Editing a minibinder against a B12-binding domain protein

The target is a B12-binding domain-containing protein from Firmicutes bacterium ADurb.Bin262, or possibly one domain of it: MAEDINGYFKAVSQRLARFDRDATVEFCLGLLEDGKVTVAVLYEQILAPALNAITIARADEDRLIWQEHAMTSIVRSVIECARPYVLKERDALGNAGKAGRVILVCPEDEYHELGIRMGADFYTIAGFEALFIGANTPRVNILSAVEQLKPDVVNIGVSNFLHLVALKKIIAALRDDLAPGIAITVSGSAFSRTGMDAAEFGADNILNTFEDIAAFGRNRYETGI

The starting design is a 63-residue minibinder: VKFTEKEKEDYKEAEKLYEKVKKKVKKENMTDLEAARLILSYVDDYADKVLVFVLENIMKLLQ

Folding the sequences together gives this model.
Amino acid sequence: MAEDINGYFKAVSQRLARFDRDATVEFCLGLLEDGKVTVAVLYEQILAPALNAITIARADEDRLIWQEHAMTSIVRSVIECARPYVLKERDALGNAGKAGRVILVCPEDEYHELGIRMGADFYTIAGFEALFIGANTPRVNILSAVEQLKPDVVNIGVSNFLHLVALKKIIAALRDDLAPGIAITVSGSAFSRTGMDAAEFGADNILNTFEDIAAFGRNRYETGI
Amino acid sequence: VKFTEKEKEDYKEAEKLYEKVKKKVKKENMTDLEAARLILSYVDDYADKVLVFVLENIMKLLQ
């Protein structure tokens, strides 16, 4: 199993290094179709590590960042094409219709949305109706979406630690306007630099993995009755 | 590029807060966590741009 995943990681990394969208999508969807990996394993142990392993020499960063963008775009194509497998896994777990609505968003100036896009699929597998709103969403628009959609969960993703300022202000504003029972979850790499936890921002949980999201969903079903 | 009067005021406010925070961080030998908590405690008192400037420069100082 672990040796197989290492082989899949290498195969995906080689295709990404050639910027070969069709070959990458075909290989990844083949893994899902053949039952070689779950969606969570594909995302967490293959796709995310392949993107995180990209290195660009510091002297070349100004002119080669397009390579990271292109590889991220190809990975996004895999994720979008994986939708039928996401639904199949949800249904195989008996999770369809089990959970409420979650919206997933990044605050203003936070452009790294791939993590919350993967998270949207993890919430779906866990039985939530997930709406991926996306990156770079100003506080006023986040509040507007919550008011109109009345979600059960708001997931806010932050990878840049400088955006913790915006995050704290968004959470404070949501708490002022939220109805009882709306949960605020946070995700992303921003917390590792500071070592802060969810409670310091007024959030209910930090959810960074599929198991985090799956456990969050199970706990709500068990306590929400 | 020309800065608005508001932008000039924000920059001056950010520099003033940065120097205040820098002195406290050094005096108390603050960790990254302690410094971040201090800066984030000002969220109701300052514009986002001011706090982002201070947070970024204090974290560079602590590197």

The site on the target is a hydrophobic patch, formed by F161, L162, L164, V165, M196 and F201, bordered by the charged K168, K169, R193, D197 and E200. The binder meets it with its second and third helices. Below, residues numbered up to 63 are the binder's, and those above 100 are the target's. Every structure and every effect on binding described here comes from computation rather than experiment. Each variant is compared with the working design, the best one so far.

The first variant combines A47P and E56D. Loop residue A47 only grazes target K169, while E56, in helix 3, rests against L162. The variant comes out ahead in the prediction and becomes the working design. Both new residues keep the old contacts, and binder L33 now also reaches T194. Proline may stiffen the loop, but the contacts do not show which edit helps.

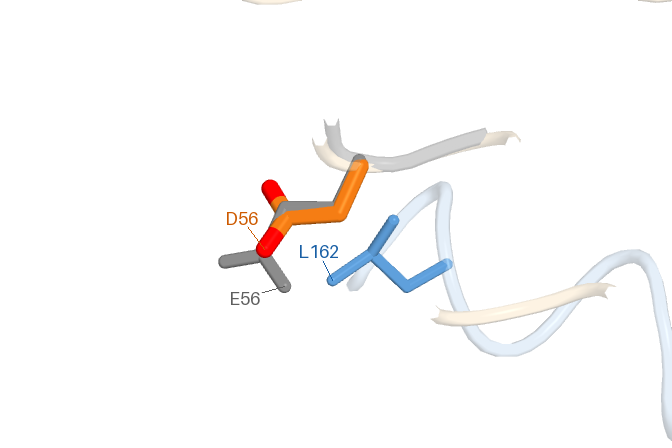
E56D beside target L162, with the old side chain in gray, the new one in orange and the target residue in blue. The close-ups each come from a single predicted structure, whose polar contacts are dashed; the text follows the consensus of the predictions, so the two can differ.

The next variant carries V43T and D48L. V43 lies against K168 and K169, and D48 touches V165 and forms a salt bridge with K169. The pair is predicted to bind far more weakly and is dropped. No reliable model of the complex emerges. Leucine cannot pair with the lysine's charge, a plausible cause, though the more polar threonine may contribute.

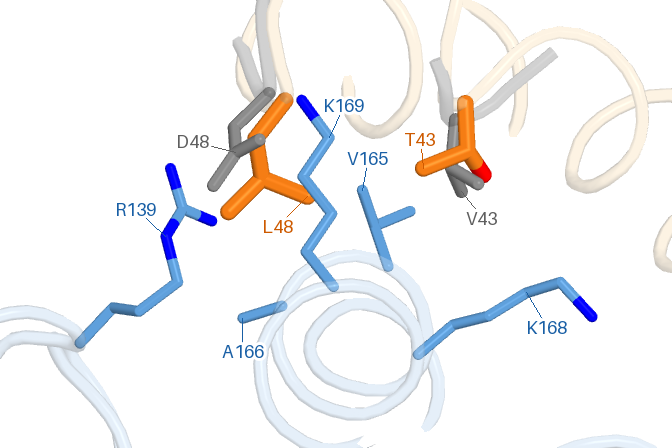
D48L and V43T overlaid on the earlier pose, with target R139, V165, A166, K168 and K169.

R37E reverses the charge of a helix 2 residue that forms a salt bridge with E200. This single edit falls far behind in the prediction, so R37 stays. The binder can no longer be placed with confidence, probably because an attraction to E200 has become a repulsion between two carboxylates.

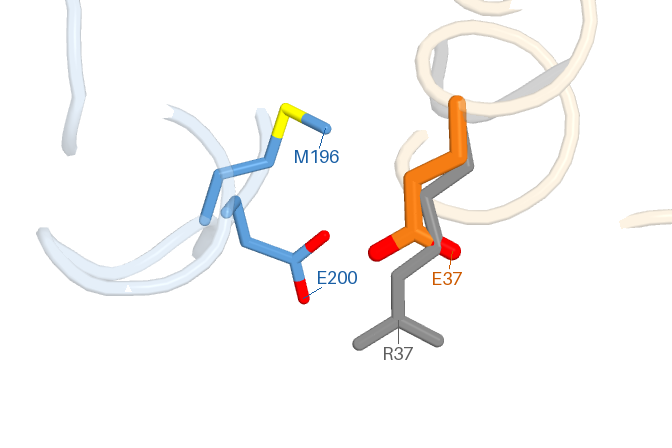
R37E overlaid on the earlier pose, near target M196 and E200.

R37F changes the same partner of E200, this time alongside M59F. M59 sits against F161 and R193 and has a backbone hydrogen bond with the latter. Predicted binding is much weaker, and neither edit is kept. The binding geometry is uncertain. Both replacements of R37 remove its positive charge, which suggests that the salt bridge matters, although a rigid ring at 59 could also fit poorly.

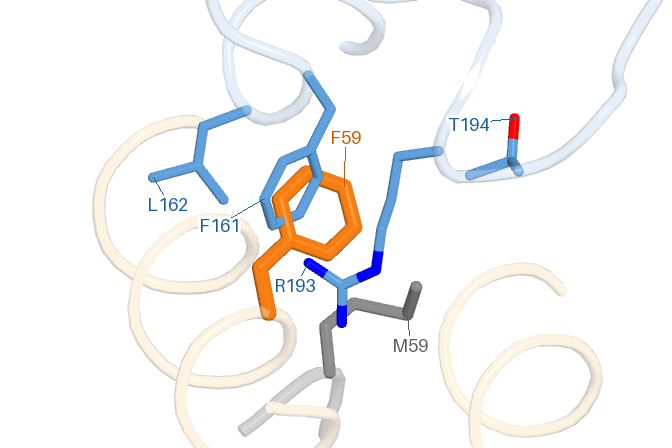
M59F overlaid on the earlier pose, among target F161, L162, R193 and T194.

L55W and D56W put two tryptophans on helix 3, where L55 touches F161 and L162 and D56 touches L162. The variant comes out far behind in the prediction and is set aside. Its placement is too doubtful to yield contacts, but two large adjacent rings may keep the helix from seating.

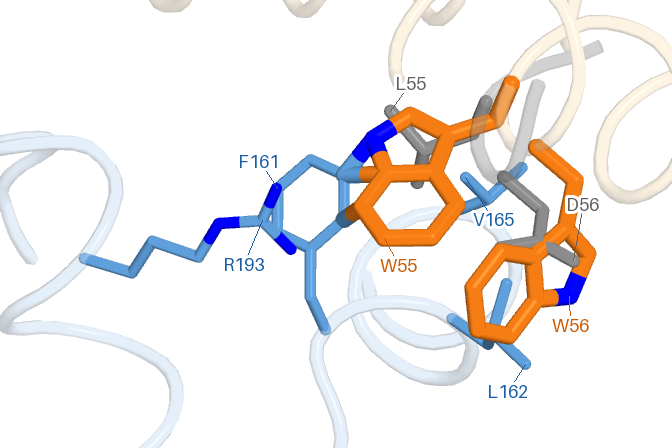
L55W and D56W with target F161, L162, V165 and R193.

Another variant pairs L40K with L51Q. L40 nestles among L164, V165, M196 and F201, and L51 meets V165. The result is predicted to bind far more weakly, so both leucines remain. The model finds no convincing way to dock it. Burying a charge and an amide against hydrophobic residues would strip them of water without offering new partners, which is the likely penalty.

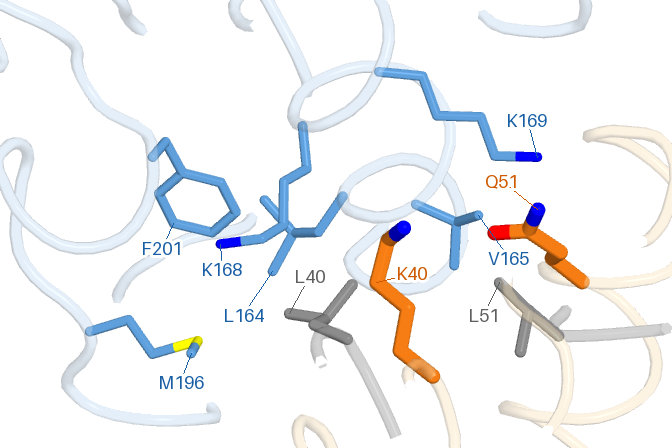
L40K and L51Q overlaid on the earlier pose, with target L164, V165, K168, K169, M196 and F201.

A36T enlarges a helix 2 residue that touches T194. It is predicted to bind more tightly and joins the working design. Threonine keeps the T194 contact and also reaches M196, so its modest extra volume probably fills space that alanine leaves empty.

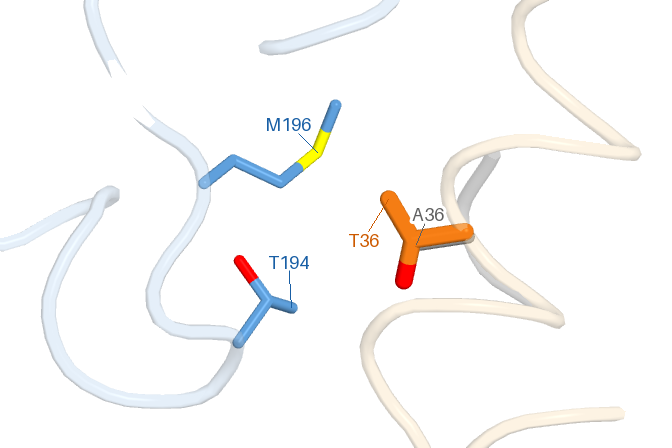
A36T beside target T194 and M196.

K6E, L33R, V43A and V52E arrive together. K6 has no lasting contact with the target; L33 touches T194 and M196; V43 meets K168 and K169, with a backbone hydrogen bond to K169; and V52 lies on L162 and V165. In the prediction the variant comes out ahead, and all four edits are carried forward. R33 lies along G195 and M196, hydrogen-bonds to the G195 backbone and forms salt bridges with D197 and E200. A43 keeps its hold on K169 but not K168, and E52 keeps the valine's neighbors. Matching arginine to the acidic edge of the site is the most plausible gain, though this variant does not isolate it.

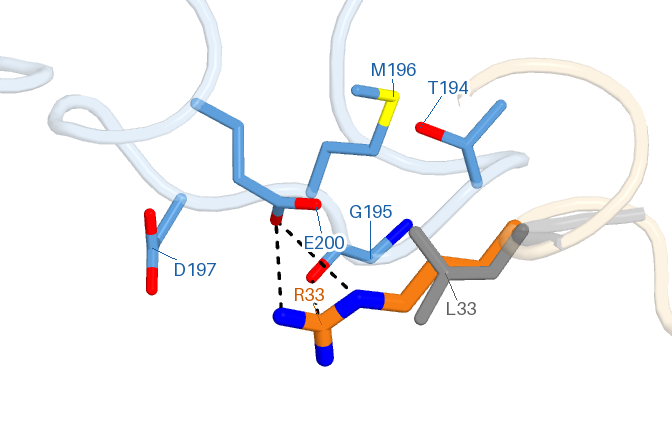
L33R with target T194, G195, M196, D197 and E200.

L40F and M59R alter the leucine that touches V165, M196 and F201 and the methionine that meets F161 and R193. Modelled binding is far weaker, and both edits are discarded. F40 adds a contact with L164, while R59 stays on F161 but brings its positive charge close to R193. Binder D32 loses its salt bridge to R193, T36 leaves T194, and D48 shifts from V165 to A166. Repulsion, added bulk or both seem to disturb the wider interface.

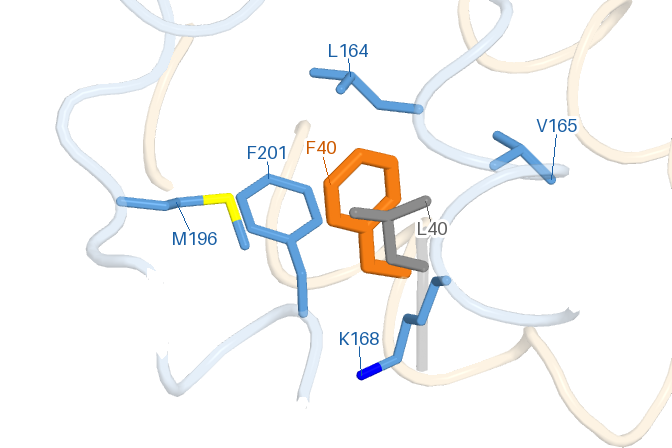
L40F among target L164, V165, K168, M196 and F201.

The next set is R33K, T36R, L40N and Y46L. R33 pairs with D197 and E200, T36 touches T194 and M196, L40 occupies the hydrophobic patch, and Y46 makes a backbone hydrogen bond to K169. The prediction puts this variant far behind the working design, which stands. There is no trustworthy complex to inspect. A polar asparagine at 40 is one suspect, and a bulky arginine at 36, near R193, is another.

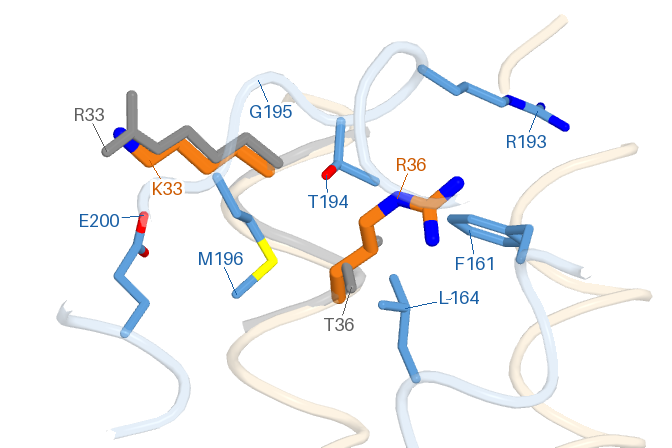
R33K and T36R overlaid on the earlier pose, with target F161, L164, R193, T194, G195, M196 and E200.

K24E, in helix 1, and V54A, in helix 3, replace residues that do not consistently touch the target. Predicted binding is about the same, and the edits are not adopted. The new residues make no lasting contacts either, which probably explains the tie.

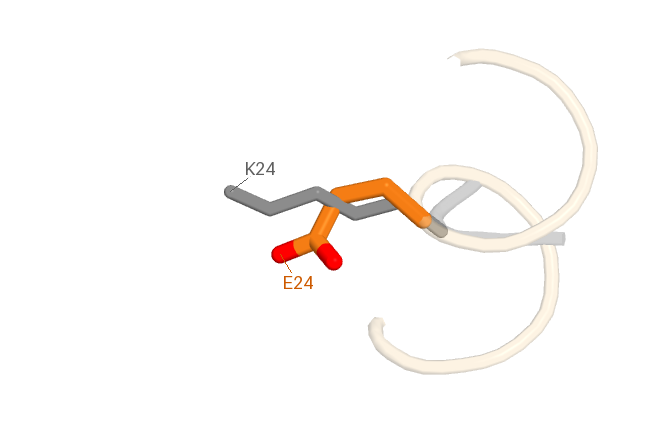
K24E, with no target residue near enough to draw.

R33F, D48N, M59Q and Q63R span the interface. R33 and D48 form salt bridges to the acidic edge and K169 respectively, M59 lies on F161 and R193, and Q63 just brushes R193. This combination is predicted to bind much more weakly and is rejected. Its position on the target is unresolved. Removing charge pairs on two sides of the patch could account for that, though the blame cannot be divided.

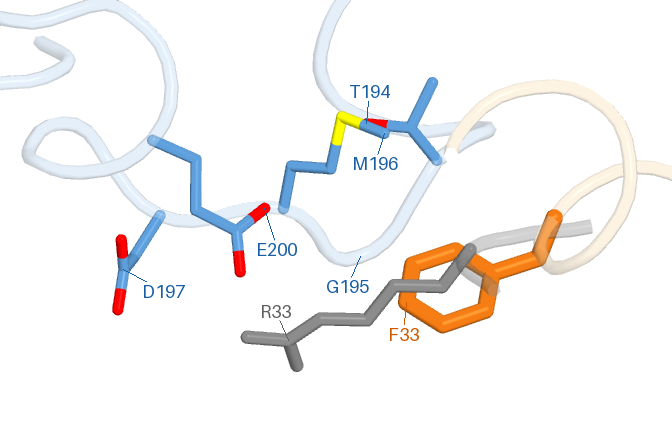
R33F with target T194, G195, M196, D197 and E200.

T36Q, E52I, L55Y and M59Y come next. T36 touches T194 and M196, E52 touches L162 and V165, and L55 and M59 share F161. The variant lands far behind in the prediction, leaving the working design unchanged. No dependable arrangement is found, perhaps because the larger residues at 36, 55 and 59 crowd a closely fitted surface.

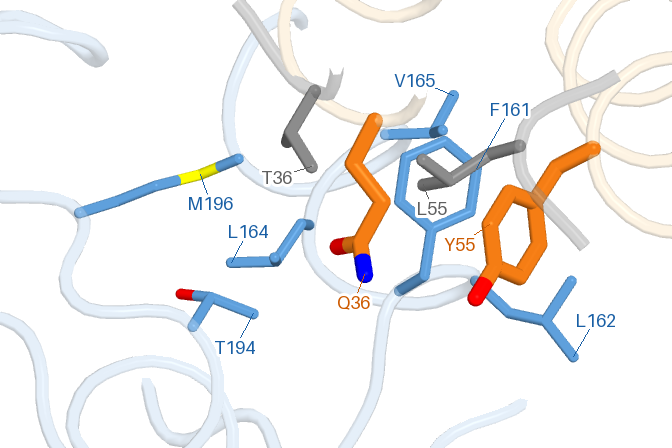
T36Q and L55Y with target F161, L162, L164, V165, T194 and M196.

T31N changes a loop residue with no regular target partner, and D56Y changes one that leans on L162. The prediction is about level, so T31 and D56 stay. N31 gains no partner, and Y56 still touches L162. Position 56 apparently has room for a ring but draws little benefit from it.

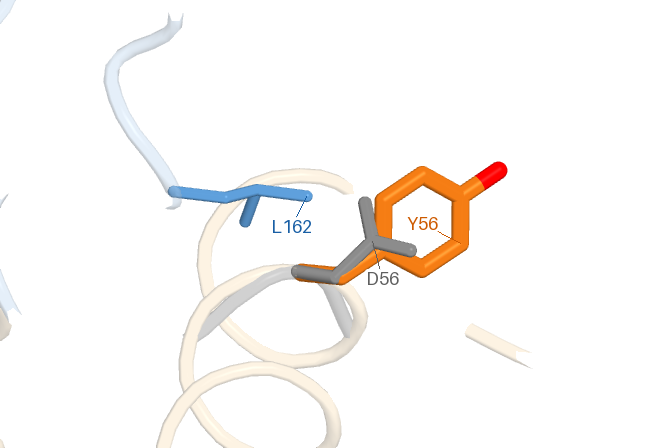
D56Y beside target L162.

D32S, R37K, L55F and D56E involve both contacting helices. D32 pairs with R193 and R37 with E200, while L55 touches F161 and, like D56, L162. Binding is predicted to be far weaker, and none of the edits is retained. F55 extends its contacts to L164 and V165, and E56 stays on L162, but S32 and K37 only skim the target, without their salt bridges. R33 and L40 also lose M196, and M59 loses its hydrogen bond. The broader packing at 55 seems not to repay these losses and may help cause them.

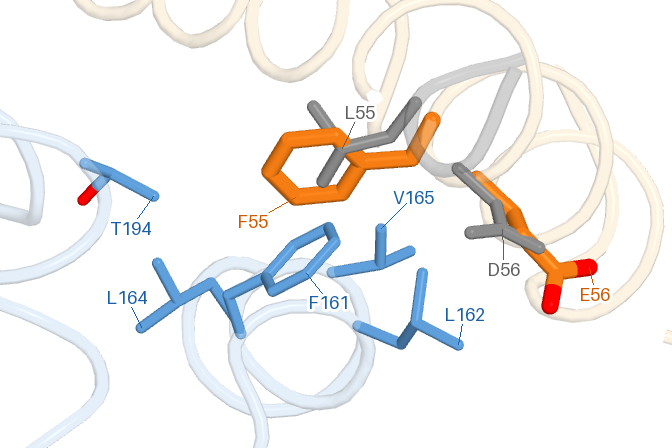
L55F and D56E with target F161, L162, L164, V165 and T194.

A43Q and Y46W replace two residues that make backbone hydrogen bonds to K169. The variant comes out roughly even in the prediction and is not taken up. Q43 only brushes V165, K168 and K169, and W46 has no persistent contact. R33 gains a backbone hydrogen bond with T194, while R33 and L40 lose their packing against M196, as D48 does against K169. These contacts do not readily explain the even result.

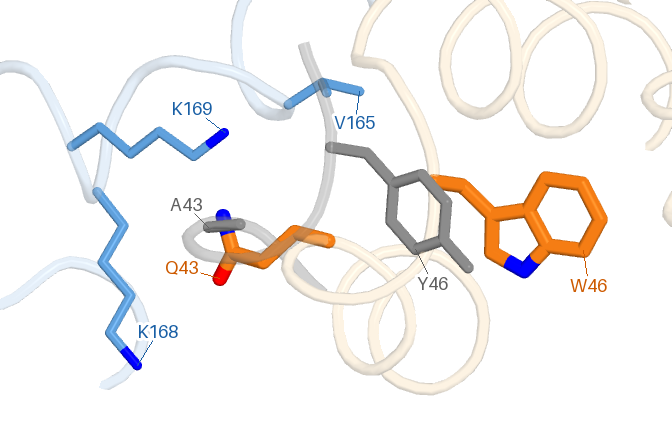
A43Q and Y46W with target V165, K168 and K169.

The best design overall carries K6E, L33R, A36T, V43A, A47P, V52E and E56D. It comes out far ahead of the start in the prediction, and its interface is modelled with confidence.

Its sequence is: VKFTEEEKEDYKEAEKLYEKVKKKVKKENMTDREATRLILSYADDYPDKVLEFVLDNIMKLLQ

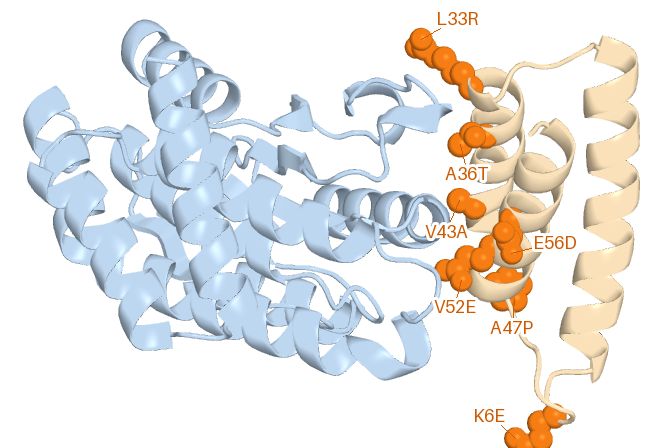
The final complex, with the target in pale blue, the binder in pale orange and the side chains that differ from the start as orange spheres.

Against this target, the predictions favor an aliphatic center framed by complementary charges. Binder L40, L51, L55 and M59 cover the hydrophobic patch, and a compact threonine at 36 fits against T194 and M196. Around them, arginines at 33 and 37 face the acidic edge at D197 and E200, while aspartates at 32 and 48 pair with R193 and K169. Positions 43, 52 and 56 accept more than one kind of side chain.

The clearest thing to avoid is a negative charge at 37. On the evidence of combined edits, the predictions also disfavor polar residues at 40, aromatic rings at 40, 55 or 59, a positive charge beside target R193, and the loss of the salt bridges that border the patch.